Nanobody recognition of Hypoxic response protein 1

The target is the bacterial Hypoxic response protein 1: MPKAKDIMTTDVVTIQGTATVAEAVALMKQKGVRSLIVDRRSEEDAYGIVTQRDIVYKVVAKGLSPESVQVHEIMSKPLVVVNPNLDVKYVARLLANTGLSRAPVIGDHRLMGVVSLSDIVNKAM

The starting nanobody, numbered sequentially along its chain: QVQLQESGGGLVQAGGSLRLSCAASGSISSNYQMTWYRQAPGKQREWVATMFSSGITIYASSVEGRFTLSRDNAKNTVYLQMNSLKPEDTAVYYCNLRAGGRRYWGQGTQVTVSS

Here is the predicted structure of the unmutated complex.
């Protein structure tokens, strides 16, 4: 039975919440990724997610300069994280119920990876 | 607490080179970003380049191909090698560290490029 850890992307691309959207865009382009995990400020904080959709809808569509907007201003902080041993069926259910396209995989208080709709389609079917 | 110390600024002729250093002291989380900004008189502060803790580097288009970031992890120091300098590169260069949701600034180092 495939689990979250078996299909997740482990080369996680992260950014600090105080980084600018211009930096986020440059990083996404260089790494060929459509989203970034926003690092937590402490172990008591949650990871965030910022996507190309967030950038287009919350910055470009509003005519704002990417250099003037910080990542934390447009990111999402999902309330639910994925356990690395969760079966893929339940990962899919979680994403469907939350409307998220991806979620961080957290084990023992560490970011282990990101699991996405694309990971499920490409690696678990 | 983190303190940043910049060095390496100065006066150079156009086409010349300088290497800026940003040394960090104190305890730094393993997931950080070290960024160079610059500010010319009467202008807004401009992003120049960022090094991520992973070693990935990104550059503003105005400096790409001319400026290169590197680091010495043993010294907690990030370097900005600036080649093919132009008068337009004249500015105070600031080092910025982002770690653990906090931002730390150095005091700046002046770079002046004469024609």

All structures and binding effects described here are computed predictions, not measurements.

1. The first candidate is T35S+T50D+F52V. The nanobody's T35 (CDR1) and T50 (CDR2) hydrogen-bond to E23 on a target helix, while its F52 (CDR2) rests against target L27. Introduce these replacements and what you get is a predicted decline in binding. No reliable pose emerges, but an aspartate facing a glutamate and the loss of a ring beside a leucine are both plausible costs.

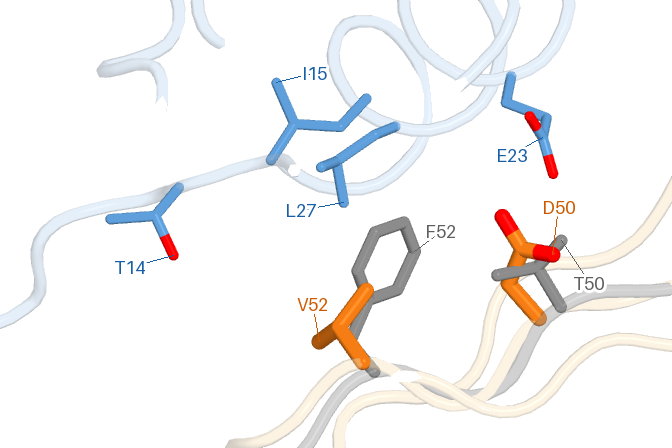
F52V and T50D near target E23 and L27, with old side chains gray, new ones orange and target residues blue. In every panel, a dashed line is a polar contact in that particular model; only those that persist from model to model count as bonds in the text.

2. In F52N+I56H+G101Q, two CDR2 side chains change: F52, against target L27, and I56, against target K31. G101 in CDR3 only grazes the target's Q16, T18 and R41. Against the best design so far, still the starting one, this candidate is predicted to be a poorer binder. Its placement is uncertain; asparagine may cover the leucine less well than a ring does.

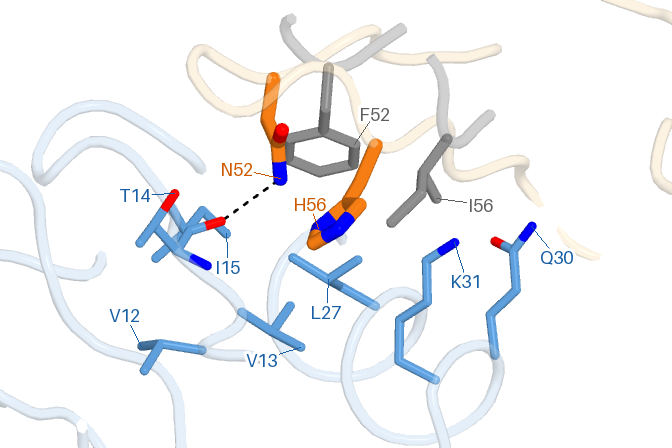
I56H and F52N near target L27, Q30 and K31.

3. T35R+I58T replaces a hydrogen-bond partner of target E23 and a CDR2 isoleucine lying across the helical target residues E23, A26 and Q30. Predicted binding deteriorates versus the best design so far, and the model cannot settle on a pose. Arginine complements glutamate in charge but may be too long for this spot, and threonine offers the helix less nonpolar surface.

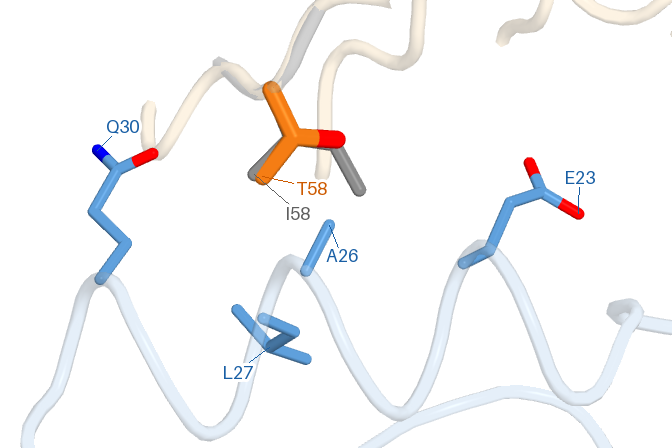
I58T near target E23, A26 and Q30, with the variant laid onto the earlier pose.

4. N31P+G101S alters the peripheral G101 and CDR1's N31, which hydrogen-bonds to target D39 and, through its backbone, to target Q16. Make these replacements and the prediction is weaker binding, with no dependable pose. Proline cannot donate hydrogen bonds and restricts the backbone, either of which could unsettle CDR1.

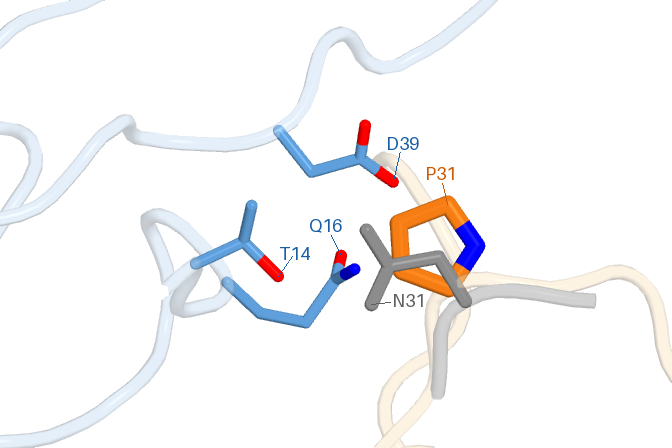
N31P near target Q16 and D39, with the variant laid onto the earlier pose.

5. N31E+I58Y again changes the partner of target Q16 and D39, along with the isoleucine on the target helix. Against the best design so far, the pair is predicted to leave the nanobody a poorer binder. The complex is not modelled with confidence, though glutamate might repel D39 and tyrosine might crowd the helix.

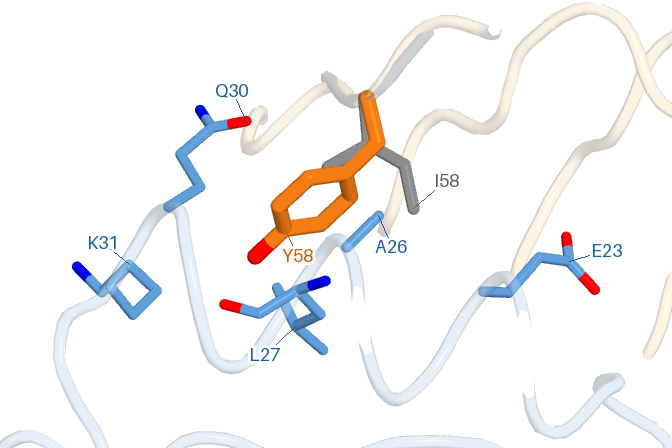
I58Y near target E23, A26 and Q30, with the variant laid onto the earlier pose.

6. R98I+R103Q removes two CDR3 arginines. R98 forms a salt bridge with target E23, hydrogen-bonds to the backbone of target T18 and lies along target Q16, T18 and A19; R103 leans on T18. Predicted binding falls below the best design so far, and no trustworthy pose results. Isoleucine cannot reproduce the polar contacts of R98, and nothing here obviously compensates.

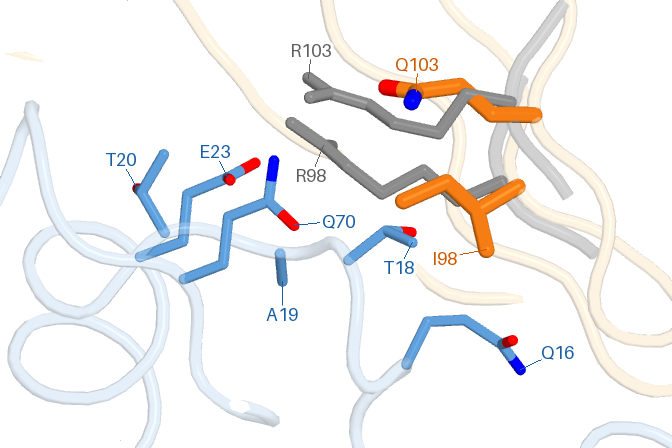
R98I and R103Q near target Q16, T18 and E23, with the variant laid onto the earlier pose.

7. Q33R+T57S changes CDR1's Q33, which lies against target Q16 and hydrogen-bonds to its backbone, and CDR2's T57, which makes a backbone hydrogen bond to target Q30. Introduce both and you get a predicted loss of binding strength. The pose is unresolved. Serine could keep a backbone bond, so the bulky arginine is the likelier suspect.

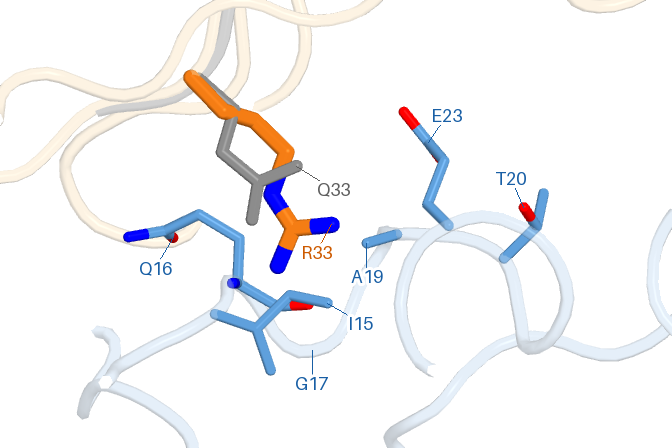
Q33R near target Q16 and E23, with the variant laid onto the earlier pose.

8. G100S+R103Q changes a CDR3 glycine that skims target Q16 and R41, plus the arginine resting on target T18. Against the best design so far, this candidate is predicted to be a far better binder, and both replacements are carried forward. S100 makes a backbone hydrogen bond to Q16, Q103 brushes target T18 and Q70, and framework Y37 gains a hydrogen bond to target E23. Serine may steady the loop, although neither replacement is tested alone.

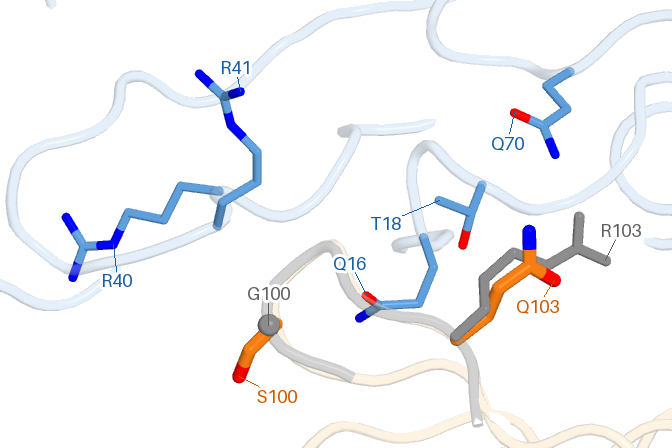
G100S and R103Q near target Q16, T18 and R41.

9. N31D+S100G changes N31, bonded to target Q16 and D39, and S100, whose backbone also bonds to Q16. Predicted binding deteriorates versus the best design so far. Those hydrogen bonds disappear: D31 sits near the like-charged D39, and G100 merely grazes target R41. Repulsion and a looser CDR3 may both contribute.

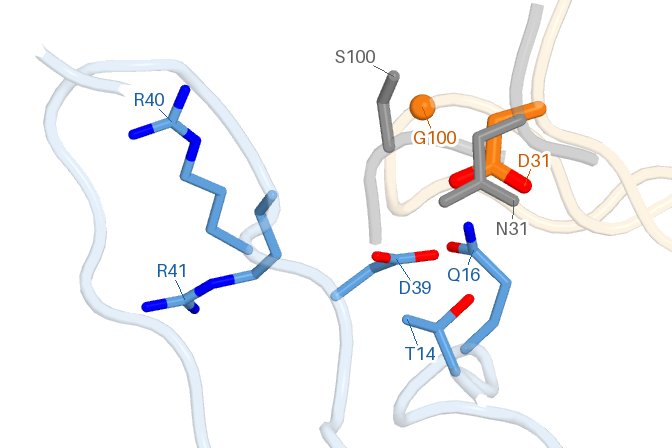
N31D and S100G near target Q16, D39 and R41.

10. R98Y+R102K replaces the arginine spanning target T18 and E23, and a second CDR3 arginine that only brushes T18. Introduce the pair and what you get is a large predicted decline in binding. No convincing pose is found. Tyrosine probably matters more than the conservative lysine, since it gives up the salt bridge and inserts a rigid ring.

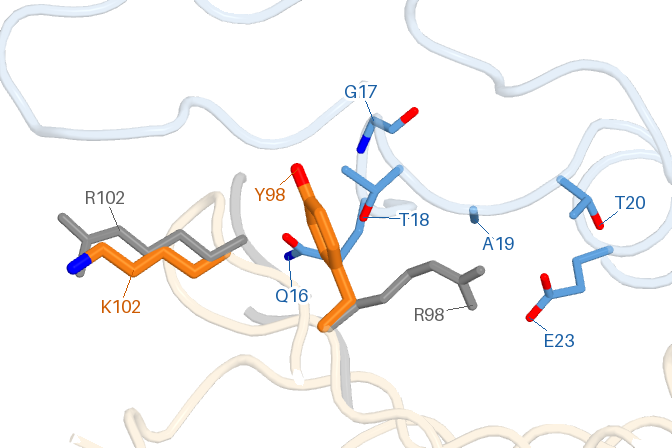
R98Y and R102K near target T18 and E23, with the variant laid onto the earlier pose.

11. T35L+Q103F puts nonpolar residues in place of T35, bonded to target E23, and Q103, in light contact with target T18 and Q70. Against the best design so far, the nanobody is predicted to be a much poorer binder. Its pose is unreliable, but leucine would bring extra bulk to the carboxylate without offering it a hydrogen bond.

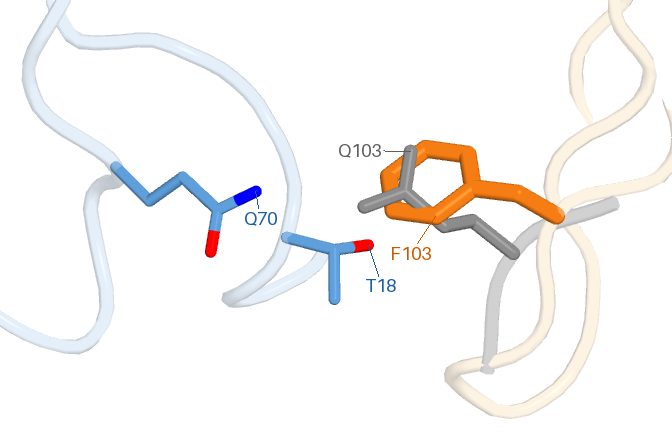
Q103F near target T18 and Q70.

12. T50H+F52T+A99E changes T50, bonded to target E23; F52, against target L27; and CDR3's A99, at the edge of target Q16. Predicted binding drops steeply versus the best design so far, with no credible pose. Histidine may not fit where threonine did, and position 52 again loses its ring, but the three effects cannot be separated.

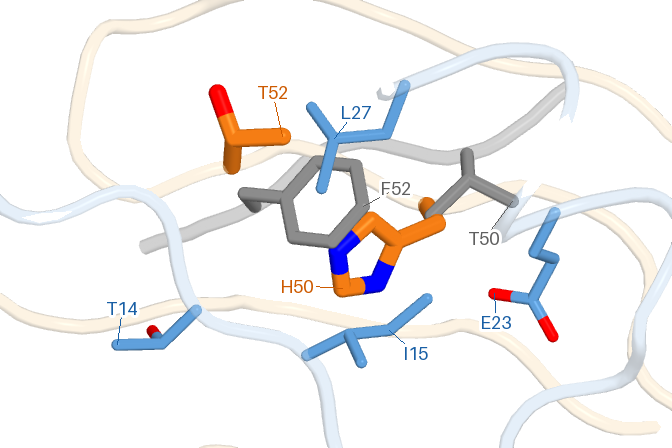
F52T and T50H near target E23 and L27.

13. Q33D+A99Q changes two neighbors of target Q16: Q33 lies against it and bonds to its backbone, whereas A99 hardly reaches it. Introduce these and you get a predicted improvement in binding, so both are kept. The new residues only skim Q16. The nanobody's R98 trades its packing against Q16 for a backbone hydrogen bond, while N31 loses its bonds to target Q16 and D39. These contacts do not readily explain the gain.

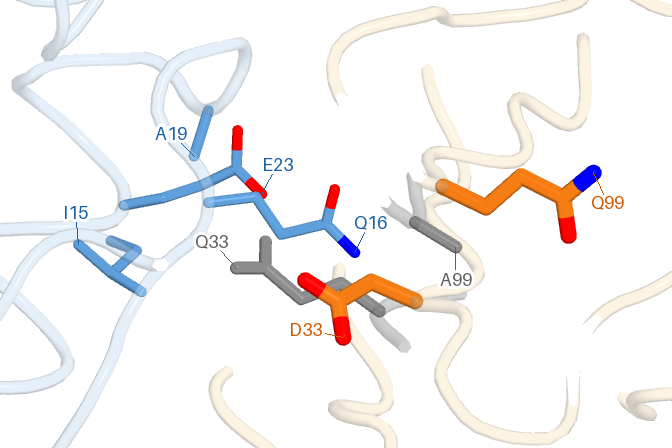
Q33D and A99Q near target Q16 and E23.

14. Y59H+R98A pairs a CDR2 position lacking steady target contact with R98, which now bonds to target Q16, T18 and E23 and lies against T18 and A19. Against the best design so far, this is predicted to be a poorer binder. H59 remains out of steady contact, and A98 just brushes Q16 and T18. The uncompensated loss of the arginine's contacts is the likely cause.

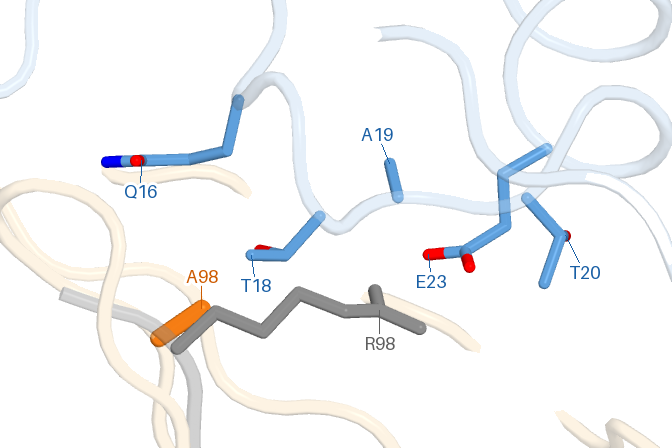
R98A near target Q16, T18 and E23.

15. N31D+T35H+R98K changes N31, now only grazing target Q16, together with T35 and R98, both partners of target E23. Predicted binding weakens versus the best design so far. D31 has no steady contact, H35 retains the bond to E23, and the nanobody's G101 gains a backbone bond to Q16. K98 lies along target T18 and A19 but loses the salt bridge and hydrogen bonds, suggesting that charge alone does not substitute for arginine.

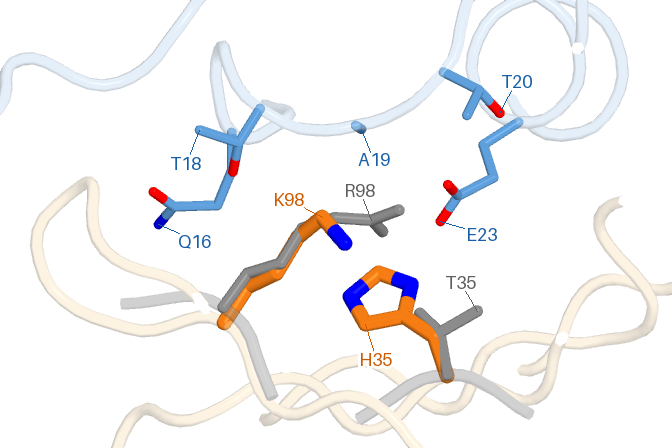
R98K and T35H near target T18, A19 and E23.

16. R98V+Q99S replaces the same well-connected arginine and the adjacent glutamine, which skims target Q16. Make these replacements and the result is a sharp predicted decline in binding. The model finds no secure pose. Like isoleucine, valine is a branched, nonpolar side chain that cannot pair with target E23, and again nothing evidently makes up the loss.

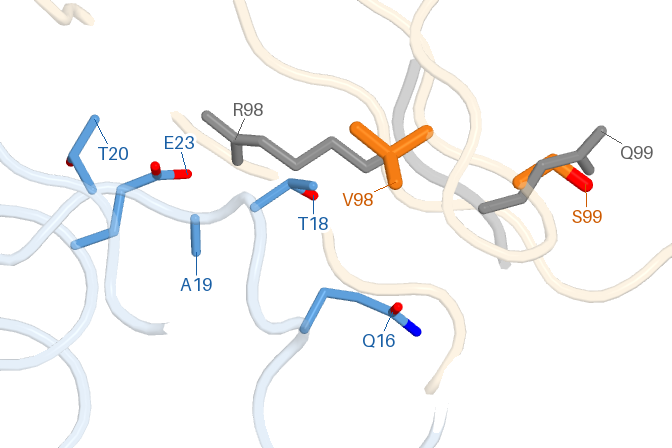
R98V and Q99S near target Q16, T18 and E23, with the variant laid onto the earlier pose.

17. F52H+I56E+R98A changes F52, against target I15 and L27; I56, against target K31; and R98, bonded to target Q16, T18 and E23. Against the best design so far, the candidate is predicted to be a better binder, and all three replacements are kept. H52 stays against L27 and hydrogen-bonds to E23. E56 retains contact with K31, adding a salt bridge to it and a hydrogen bond to target Q30. A98 only brushes Q16 and T18.

Elsewhere in the nanobody, Y37 settles against target T20 and Q44 bonds to target S65. T35 and Y37 lose their bonds to E23, I58 loses its packing there, and D33 comes near that like charge. Since R98A is also part of the weaker candidate 14, the new CDR2 contacts probably outweigh the loss of the arginine.

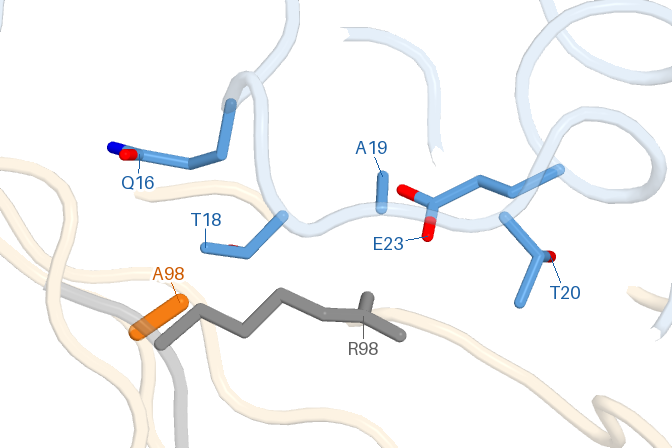
R98A near target Q16, T18 and E23.

18. T35Y+I58Y+Q103T changes T35, now barely in reach of target E23; I58, lying on target A26, L27 and Q30; and Q103, against target T18. Predicted binding deteriorates greatly versus the best design so far. No pose can be trusted, but two tyrosines may be more bulk than the helix face accommodates.

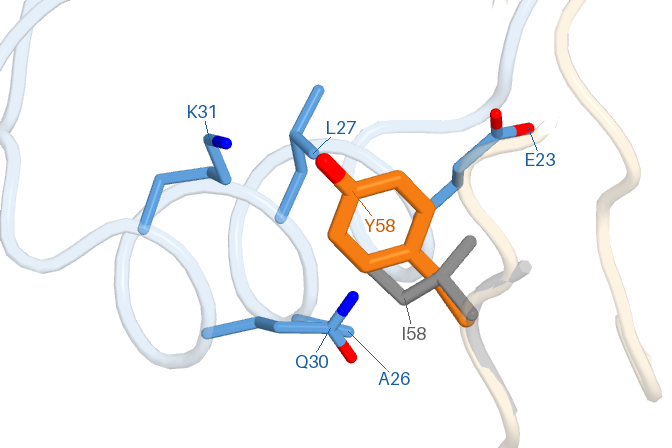
I58Y near target A26, L27 and Q30, with the variant laid onto the earlier pose.

The best design overall is candidate 17, carrying Q33D+F52H+I56E+R98A+A99Q+G100S+R103Q. It is predicted to bind far better than the starting nanobody, with a moderately confident interface.

Final sequence: QVQLQESGGGLVQAGGSLRLSCAASGSISSNYDMTWYRQAPGKQREWVATMHSSGETIYASSVEGRFTLSRDNAKNTVYLQMNSLKPEDTAVYYCNLAQSGRQYWGQGTQVTVSS

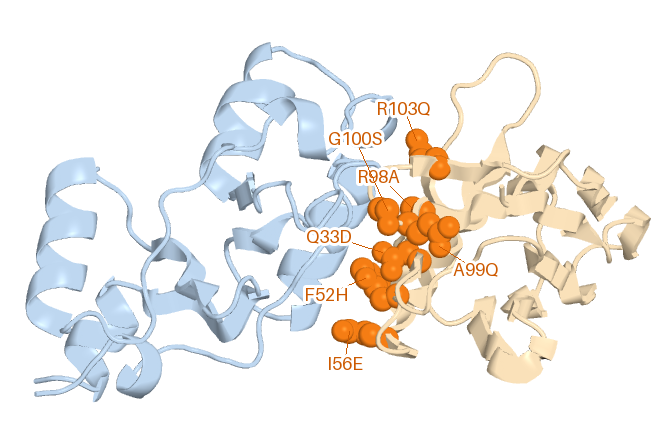
The final complex, with the target pale blue, the nanobody pale orange and side chains that differ from the start as orange spheres.

The predictions favor a binder that covers the target helix from A22 to K31, chiefly with CDR2. Target E23 takes hydrogen bonds from the small T50 and from H52, whose ring also covers target L27. The nonpolar I58 and framework W47 lie along the helix, while the acidic E56 and the backbone of T57 engage target Q30, with E56 also pairing with K31. Around this core, framework Y37, Q44 and E46 meet target T20, S65 and E67, and D33 and Q103 rest on the target's Q16 and T18. Serine at binder position 100 accompanies the large predicted gain.

Because replacements come in groups, the cautions are inferences. The predictions disfavor bulky residues at binder position 35, aspartate or histidine at 50, loss of the ring at 52, threonine or tyrosine at 58, and an acid at 31 near target D39. They favor keeping arginine at 98 unless new contacts, such as those of H52 and E56, make up for its removal.